Minibinder designs against a cyclic nucleotide-binding domain protein from Calditrichota

The target was a cyclic nucleotide-binding domain-containing protein from the bacterial group Calditrichota, and the sequence used may be one domain of a longer protein. Domains of this family typically bind small signalling molecules such as cyclic AMP. Every structure and every binding outcome on this page was computed by a structure prediction model; nothing was measured.

Target sequence: MKAADKKLLESKLEYLKKVSLFTGLEESKIRVILDKMVVEKIEAETTFIQEKSTGSDLYILLDGEVEISKSLVLPEWIQTTQKTDKSLIRLSEKHFPFFGEMAIYEEQSERSASITAKRPCLIARISKKDLWHIFENDHEIGMIINRNVAAELVKRLNKANKDILKLTTAFTLALEG

The site had two parts. One was a strand and loop region, from Lys70 to Leu88, with Trp77 and Ile78 exposed in the loop. The other was a pair of helical stretches near the C-terminus, from Leu157 to Glu176, where Ile164, Leu165, Leu167 and Phe171 offered greasy surface among polar and charged residues.

The binder was a 79-residue, three-helix minibinder. In the starting model, helix 1 met Trp77 through Tyr3, Met6, Ile7 and Tyr10, helix 2 lay along the target's C-terminal helices, and helix 3 ran between the two regions. Each design below was compared with the parent sequence, meaning the best design up to that point.

Starting design: SKYNEMIIKYMIEEFEFMLRTYEAFPSPYSEEIIENLKDIISRLKRRLESGEFSDALVEKLFSIFLQIMVKFNEAFGHQ

The first design carried L37V + L57P + F62Y. In the parent sequence, binder Leu37 and Leu57 only grazed target Thr168 and Ala174, while Phe62 on helix 3 packed against Ile78 and Thr80. The design was predicted to rank level with the parent sequence, which was kept. Val37 still skimmed Thr168, Pro57 had no steady contact, and Tyr62 exchanged the old packing for Gln82, including a hydrogen bond to its backbone. That new polar contact may have offset the lost packing.

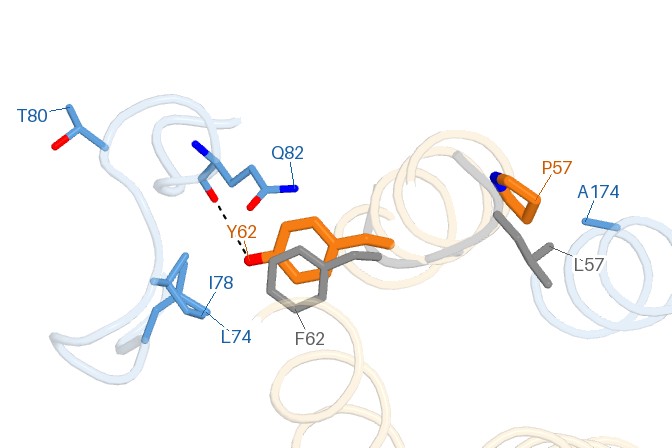
Close-up of F62Y and L57P, with the old side chains in gray, the new ones in orange and target residues including Ile78, Thr80, Gln82 and Ala174 in blue. Only one of the repeated predictions is pictured each time, with dashes for its possible hydrogen bonds; only those that persist from model to model count as bonds in the text.

Next came L44W + L61K. Leu44 on helix 2 packed on target Phe171, and Leu61 on helix 3 sat against Phe171, Ala174 and Leu175. Again the predicted rank was unchanged, and the parent sequence stayed. Trp44 kept its place on Phe171. Lys61 gave up Ala174 and Leu175 but hydrogen-bonded to the backbone of Phe171, a plausible trade of greasy contact for polar contact.

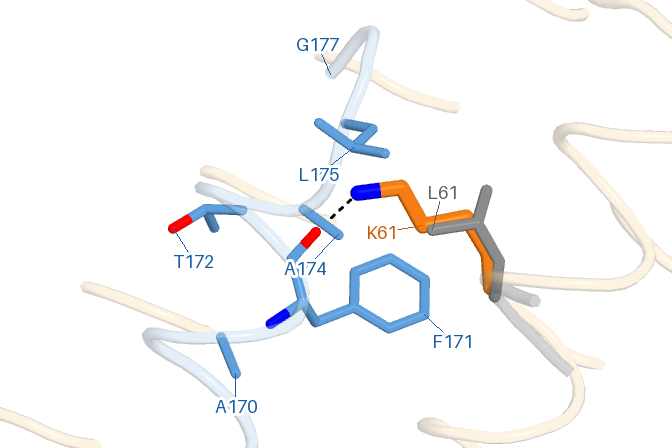
Close-up of L61K beside target residues Phe171, Ala174 and Leu175.

The mutations K71R + A75K fell near the end of helix 3. Lys71 formed a salt bridge with target Asp163, hydrogen-bonded to the backbone of Leu88 and lay close to the like-charged Lys159; Ala75 was at the edge of Leu157, Ala160 and Asn161. This design was expected to bind about as well as the parent sequence, so neither mutation was carried forward. Arg71 preserved the salt bridge and Lys75 reached Leu157 and Asn161. Keeping the positive charge at 71 probably left the main interaction much as it was.

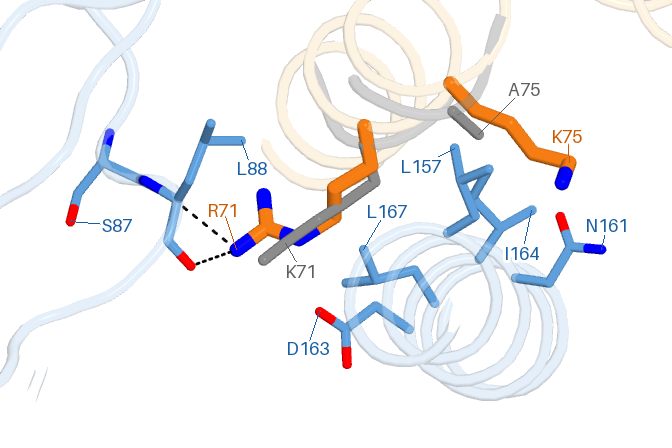
Close-up of K71R and A75K near target residues Leu88, Leu157, Asn161 and Asp163.

In Y22L + D39F, the first mutation removed a tyrosine that packed on and hydrogen-bonded to target Asn161, and the second replaced an aspartate that just reached Thr172. No shift in rank was predicted, and the parent sequence remained in place. Leu22 lost all steady contact, as expected of a side chain that cannot hydrogen-bond, while Phe39 packed on Thr172. The two effects may have cancelled, but they were not tested apart.

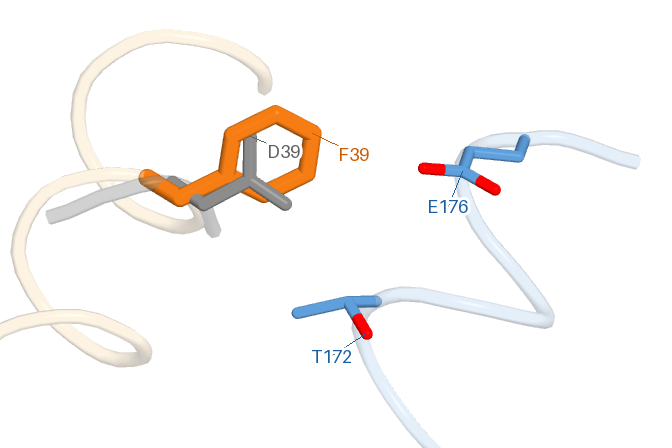
Close-up of D39F with target residues Thr172 and Glu176.

I7L + F65L + K71F came next. Ile7 packed on Trp77 and Ile78, Phe65 brushed Phe171, and Lys71 had the polar contacts described above. The model ranked this design higher, and all three mutations entered the parent sequence. Leu7 and Leu65 touched what their predecessors had touched. Phe71 lost the salt bridge but packed on Leu88, Asp163, Ile164 and Leu167. A large aromatic side chain likely suits this mostly greasy patch, although the gain belongs to the three mutations together.

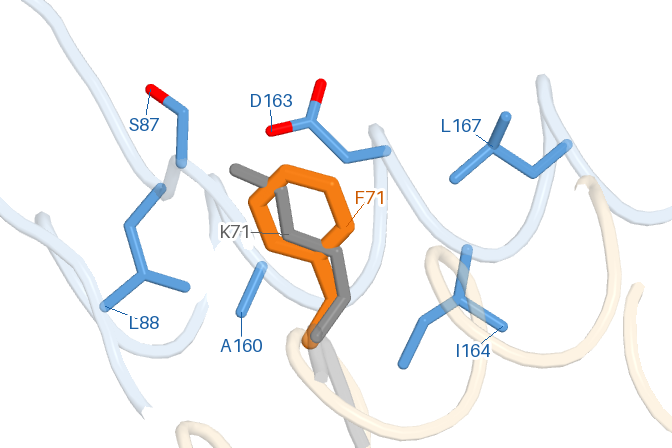
Close-up of K71F among target residues Leu88, Asp163, Ile164 and Leu167.

The pair V70A + H78L followed. Val70 packed on target Lys70, Lys86 and Leu88, while His78, near the C-terminal end, had no steady contact. This design was also predicted to rank higher, and both mutations were carried forward. Ala70 touched only Lys86, and the backbone of Leu78 hydrogen-bonded to Lys70. Binder Asn73 and Gln79 also gained packing on Lys70 and Lys52. These tail contacts may have helped, but the two mutations were never separated.

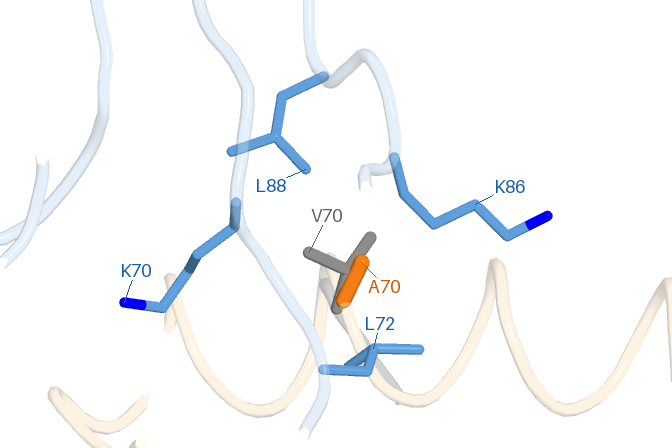
Close-up of V70A near target residues Lys70, Lys86 and Leu88.

E32R + L37F + F71K altered two helix 2 positions and returned 71 to lysine. Glu32 packed on Leu165, Leu37 grazed Thr168, and Phe71 held its four-residue patch. The predicted rank was far lower, and the parent sequence stood. Arg32 still packed on Leu165 and Phe37 gained Ile164 and Thr168, whereas Lys71 regained the salt bridge with Asp163 but lost Leu88 and Leu167. The lost greasy packing is a likely contributor, though Arg32 and Phe37 cannot be cleared.

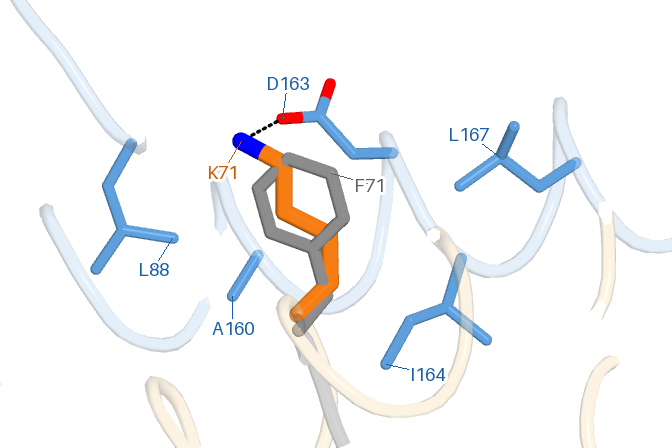
Close-up of F71K with target residues Leu88, Asp163, Ile164 and Leu167.

With Y3R + A70S, the residues replaced were Tyr3, which packed on Trp77 and hydrogen-bonded to the backbone of Gln79, and Ala70, which rested on Lys86. The model placed this design far lower, and it was dropped. Arg3 kept the hydrogen bond but not the packing on Trp77; Ser70 still sat on Lys86. The contacts alone do not account for so large a fall.

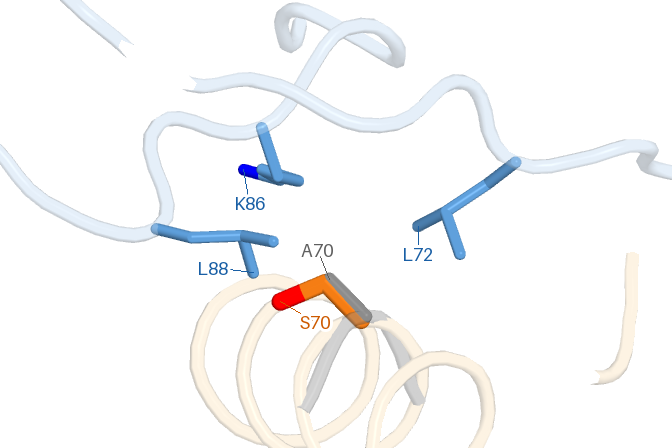
Close-up of A70S beside target residues Leu72, Lys86 and Leu88.

Y3R returned in Y3R + D39T, this time with a mutation at Asp39, which only skirted Thr172. The prediction put this design level with the parent sequence, which was retained. Arg3 again kept the hydrogen bond to Gln79 and lost Trp77, and Thr39 still skirted Thr172. Since Y3R was tolerated here, suspicion for the previous fall shifts to A70S, or to the two acting together.

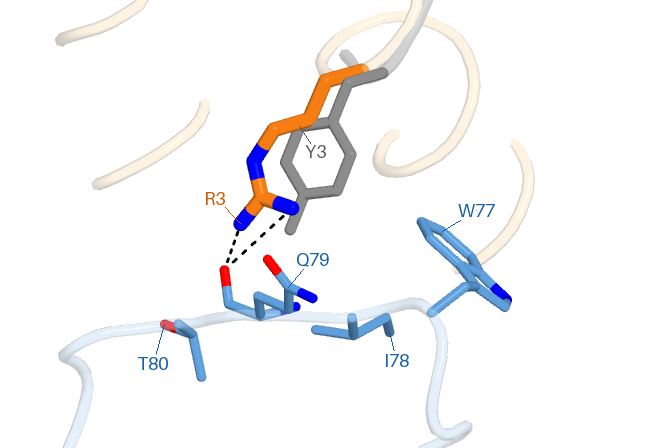
Close-up of Y3R with target residues Trp77, Ile78 and Gln79.

Y10F + E59R + L61V touched three sites: Tyr10 packed on Pro75, Trp77 and Ile78, Glu59 barely reached Gln82, and Leu61 packed on Phe171, Ala174 and Leu175. Predicted binding was essentially unchanged, and none of the mutations was kept. All three new residues met the same target residues as before. Phe10 retained the aromatic ring, which probably matters more here than the hydroxyl.

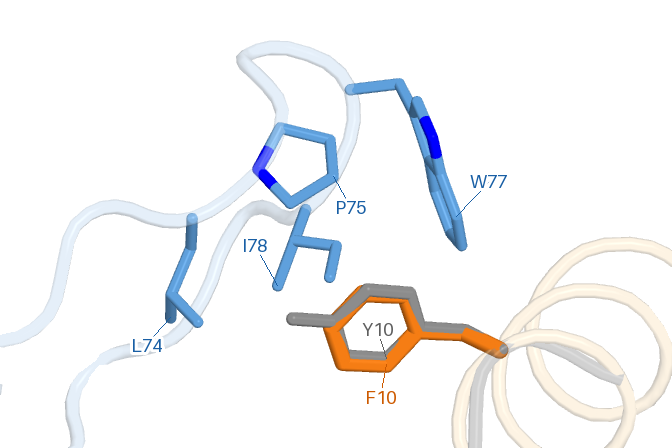
Close-up of Y10F against target residues Pro75, Trp77 and Ile78.

In F62T + N73D, Phe62 packed on Ile78 and Thr80, and Asn73 on Lys70. The design was predicted to rank lower, and the parent sequence was kept. Thr62 merely grazed Thr80 and Gln82. Asp73 formed a salt bridge with Lys70 but lay close to the like-charged Glu51, and the hydrogen bond from Leu78's backbone to Lys70 was lost. Threonine is probably too small to replace the ring at 62, though N73D may share the blame.

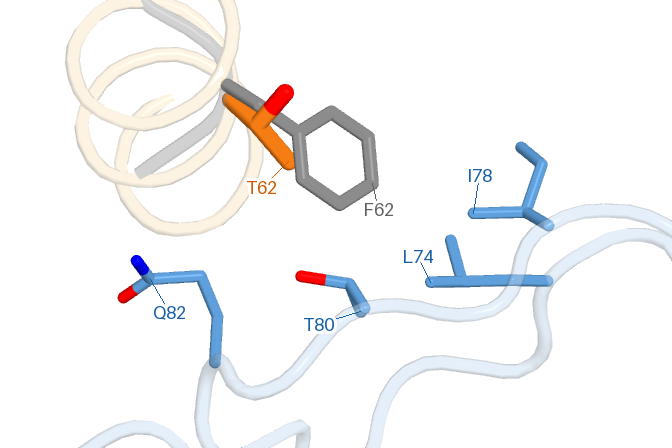
Close-up of F62T near target residues Ile78, Thr80 and Gln82.

L61N + F62Y + E74S revisited two of these positions and added Glu74, which packed on Lys70 and Leu88. Its predicted rank matched that of the parent sequence, which did not change. Asn61 kept all of Leu61's packing and hydrogen-bonded to the backbone of Phe171, Tyr62 stayed on Ile78 and Thr80, and Ser74 only grazed its old neighbours. Tyrosine's ring likely did the same job as phenylalanine's.

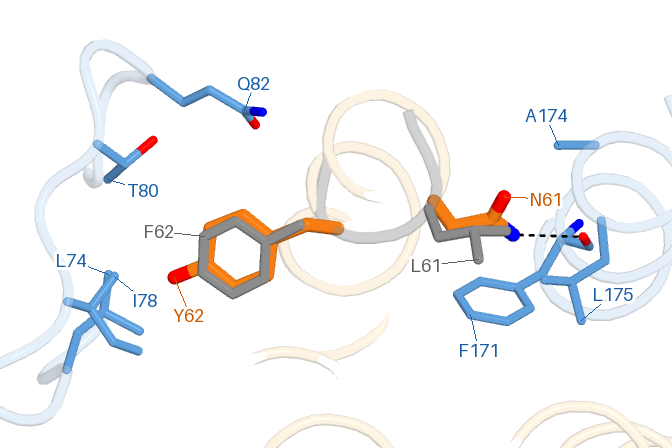
Close-up of L61N and F62Y with target residues Ile78, Thr80, Phe171 and Leu175.

I33A + D39V trimmed Ile33, which packed on Asn161, Ile164 and Leu165 from helix 2, and again changed Asp39 at the edge of Thr172. The design held level in the predictions but did not displace the parent sequence. Ala33 just reached Leu165, as its small size would suggest, and Val39 stayed at the edge of Thr172. Apparently the interface could spare the packing at 33, at least alongside D39V.

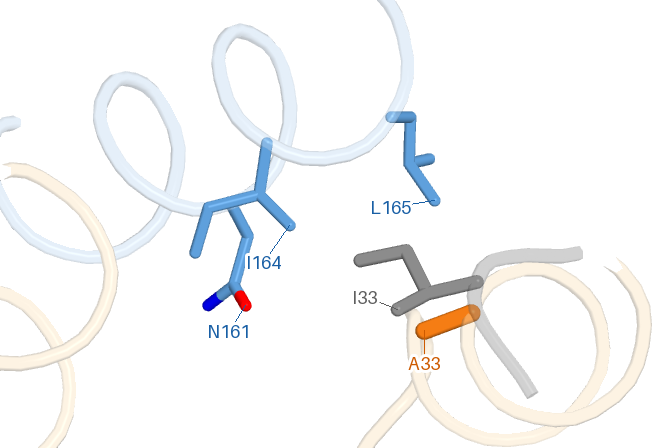
Close-up of I33A near target residues Asn161, Ile164 and Leu165.

For Y29R + E59D, Tyr29 began on Asn158, Asn161 and Lys162, and Glu59 near Gln82. The model saw no real difference in rank, so the parent sequence was left as it was. Arg29 packed on Lys162 and Leu165, and Asp59's backbone hydrogen-bonded to Gln82. Neighbouring Pro28 picked up contacts with Asn158 and Asn161, which may have covered for the missing tyrosine.

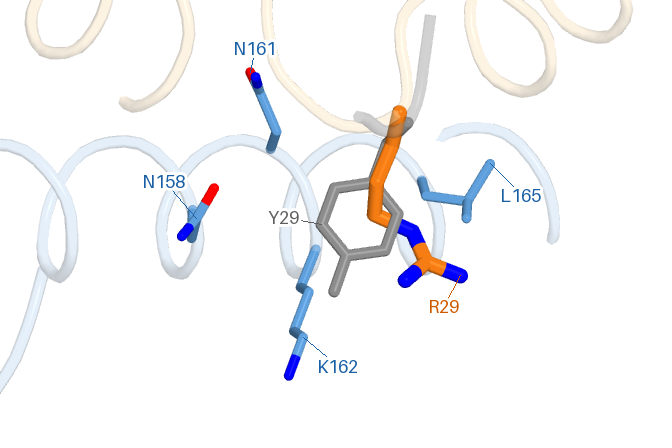
Close-up of Y29R beside target residues Asn158, Asn161, Lys162 and Leu165.

A70V + F71K restored the starting residues at both positions, replacing Ala70 on Lys86 and Phe71 on Leu88, Asp163, Ile164 and Leu167. This design was predicted to rank lower, leaving the parent sequence in place. Val70 packed on Lys70, Leu72, Lys86 and Leu88, and Lys71 regained its salt bridge with Asp163 and its hydrogen bond to the backbone of Leu88 but lost Leu167. The extra contacts evidently did not compensate, perhaps because lysine is a poorer match than phenylalanine for the greasy part of the patch.

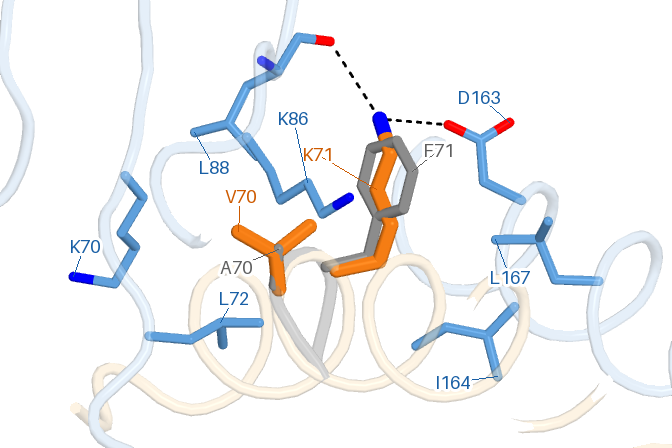
Close-up of F71K and A70V with target residues Lys86, Leu88, Asp163 and Leu167.

The best design overall was therefore the parent sequence set by V70A + H78L, which differed from the start by I7L, F65L, V70A, K71F and H78L. It was predicted to rank higher than the starting design, with a confidently modelled interface. Whether it binds in reality is unknown.

Final design: SKYNEMLIKYMIEEFEFMLRTYEAFPSPYSEEIIENLKDIISRLKRRLESGEFSDALVEKLFSILLQIMAFFNEAFGLQ

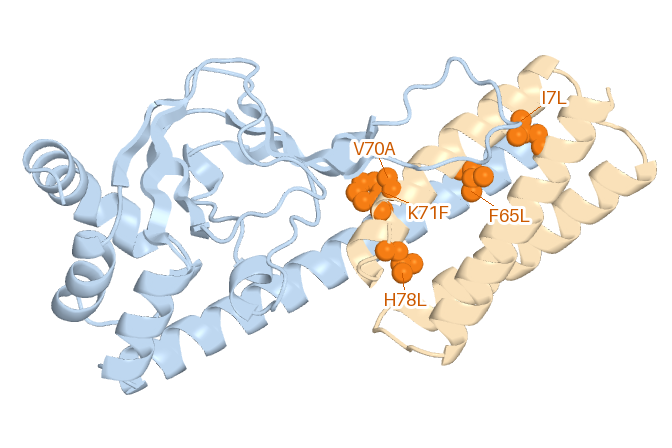
The whole final complex, with the target in pale blue, the binder in pale orange and the side chains that differ from the start as orange spheres.

Taken together, the predictions favor a binder that sets greasy and aromatic side chains against this target's two greasy areas. At 71, phenylalanine against Leu88, Ile164 and Leu167 was the most consistent preference: it arrived with a gain, and both designs that returned it to lysine ranked lower, though always with other mutations present. At 62, an aromatic ring near Ile78 and Thr80 is favored; tyrosine was tolerated, while threonine came with a loss. At 10, either tyrosine or phenylalanine served against Pro75, Trp77 and Ile78, and leucine at 7 kept the packing on Trp77 and Ile78. At 70, small alanine looks best beside Lys86, with serine the likely culprit in a large fall and valine part of a losing pair. Positions 3, 29, 33, 39 and 61 accepted quite different side chains, so they offer room for other aims. The main things to avoid are giving up greasy packing at 71 for a salt bridge with Asp163, shrinking the ring at 62, and assuming that more contacts mean a better predicted rank.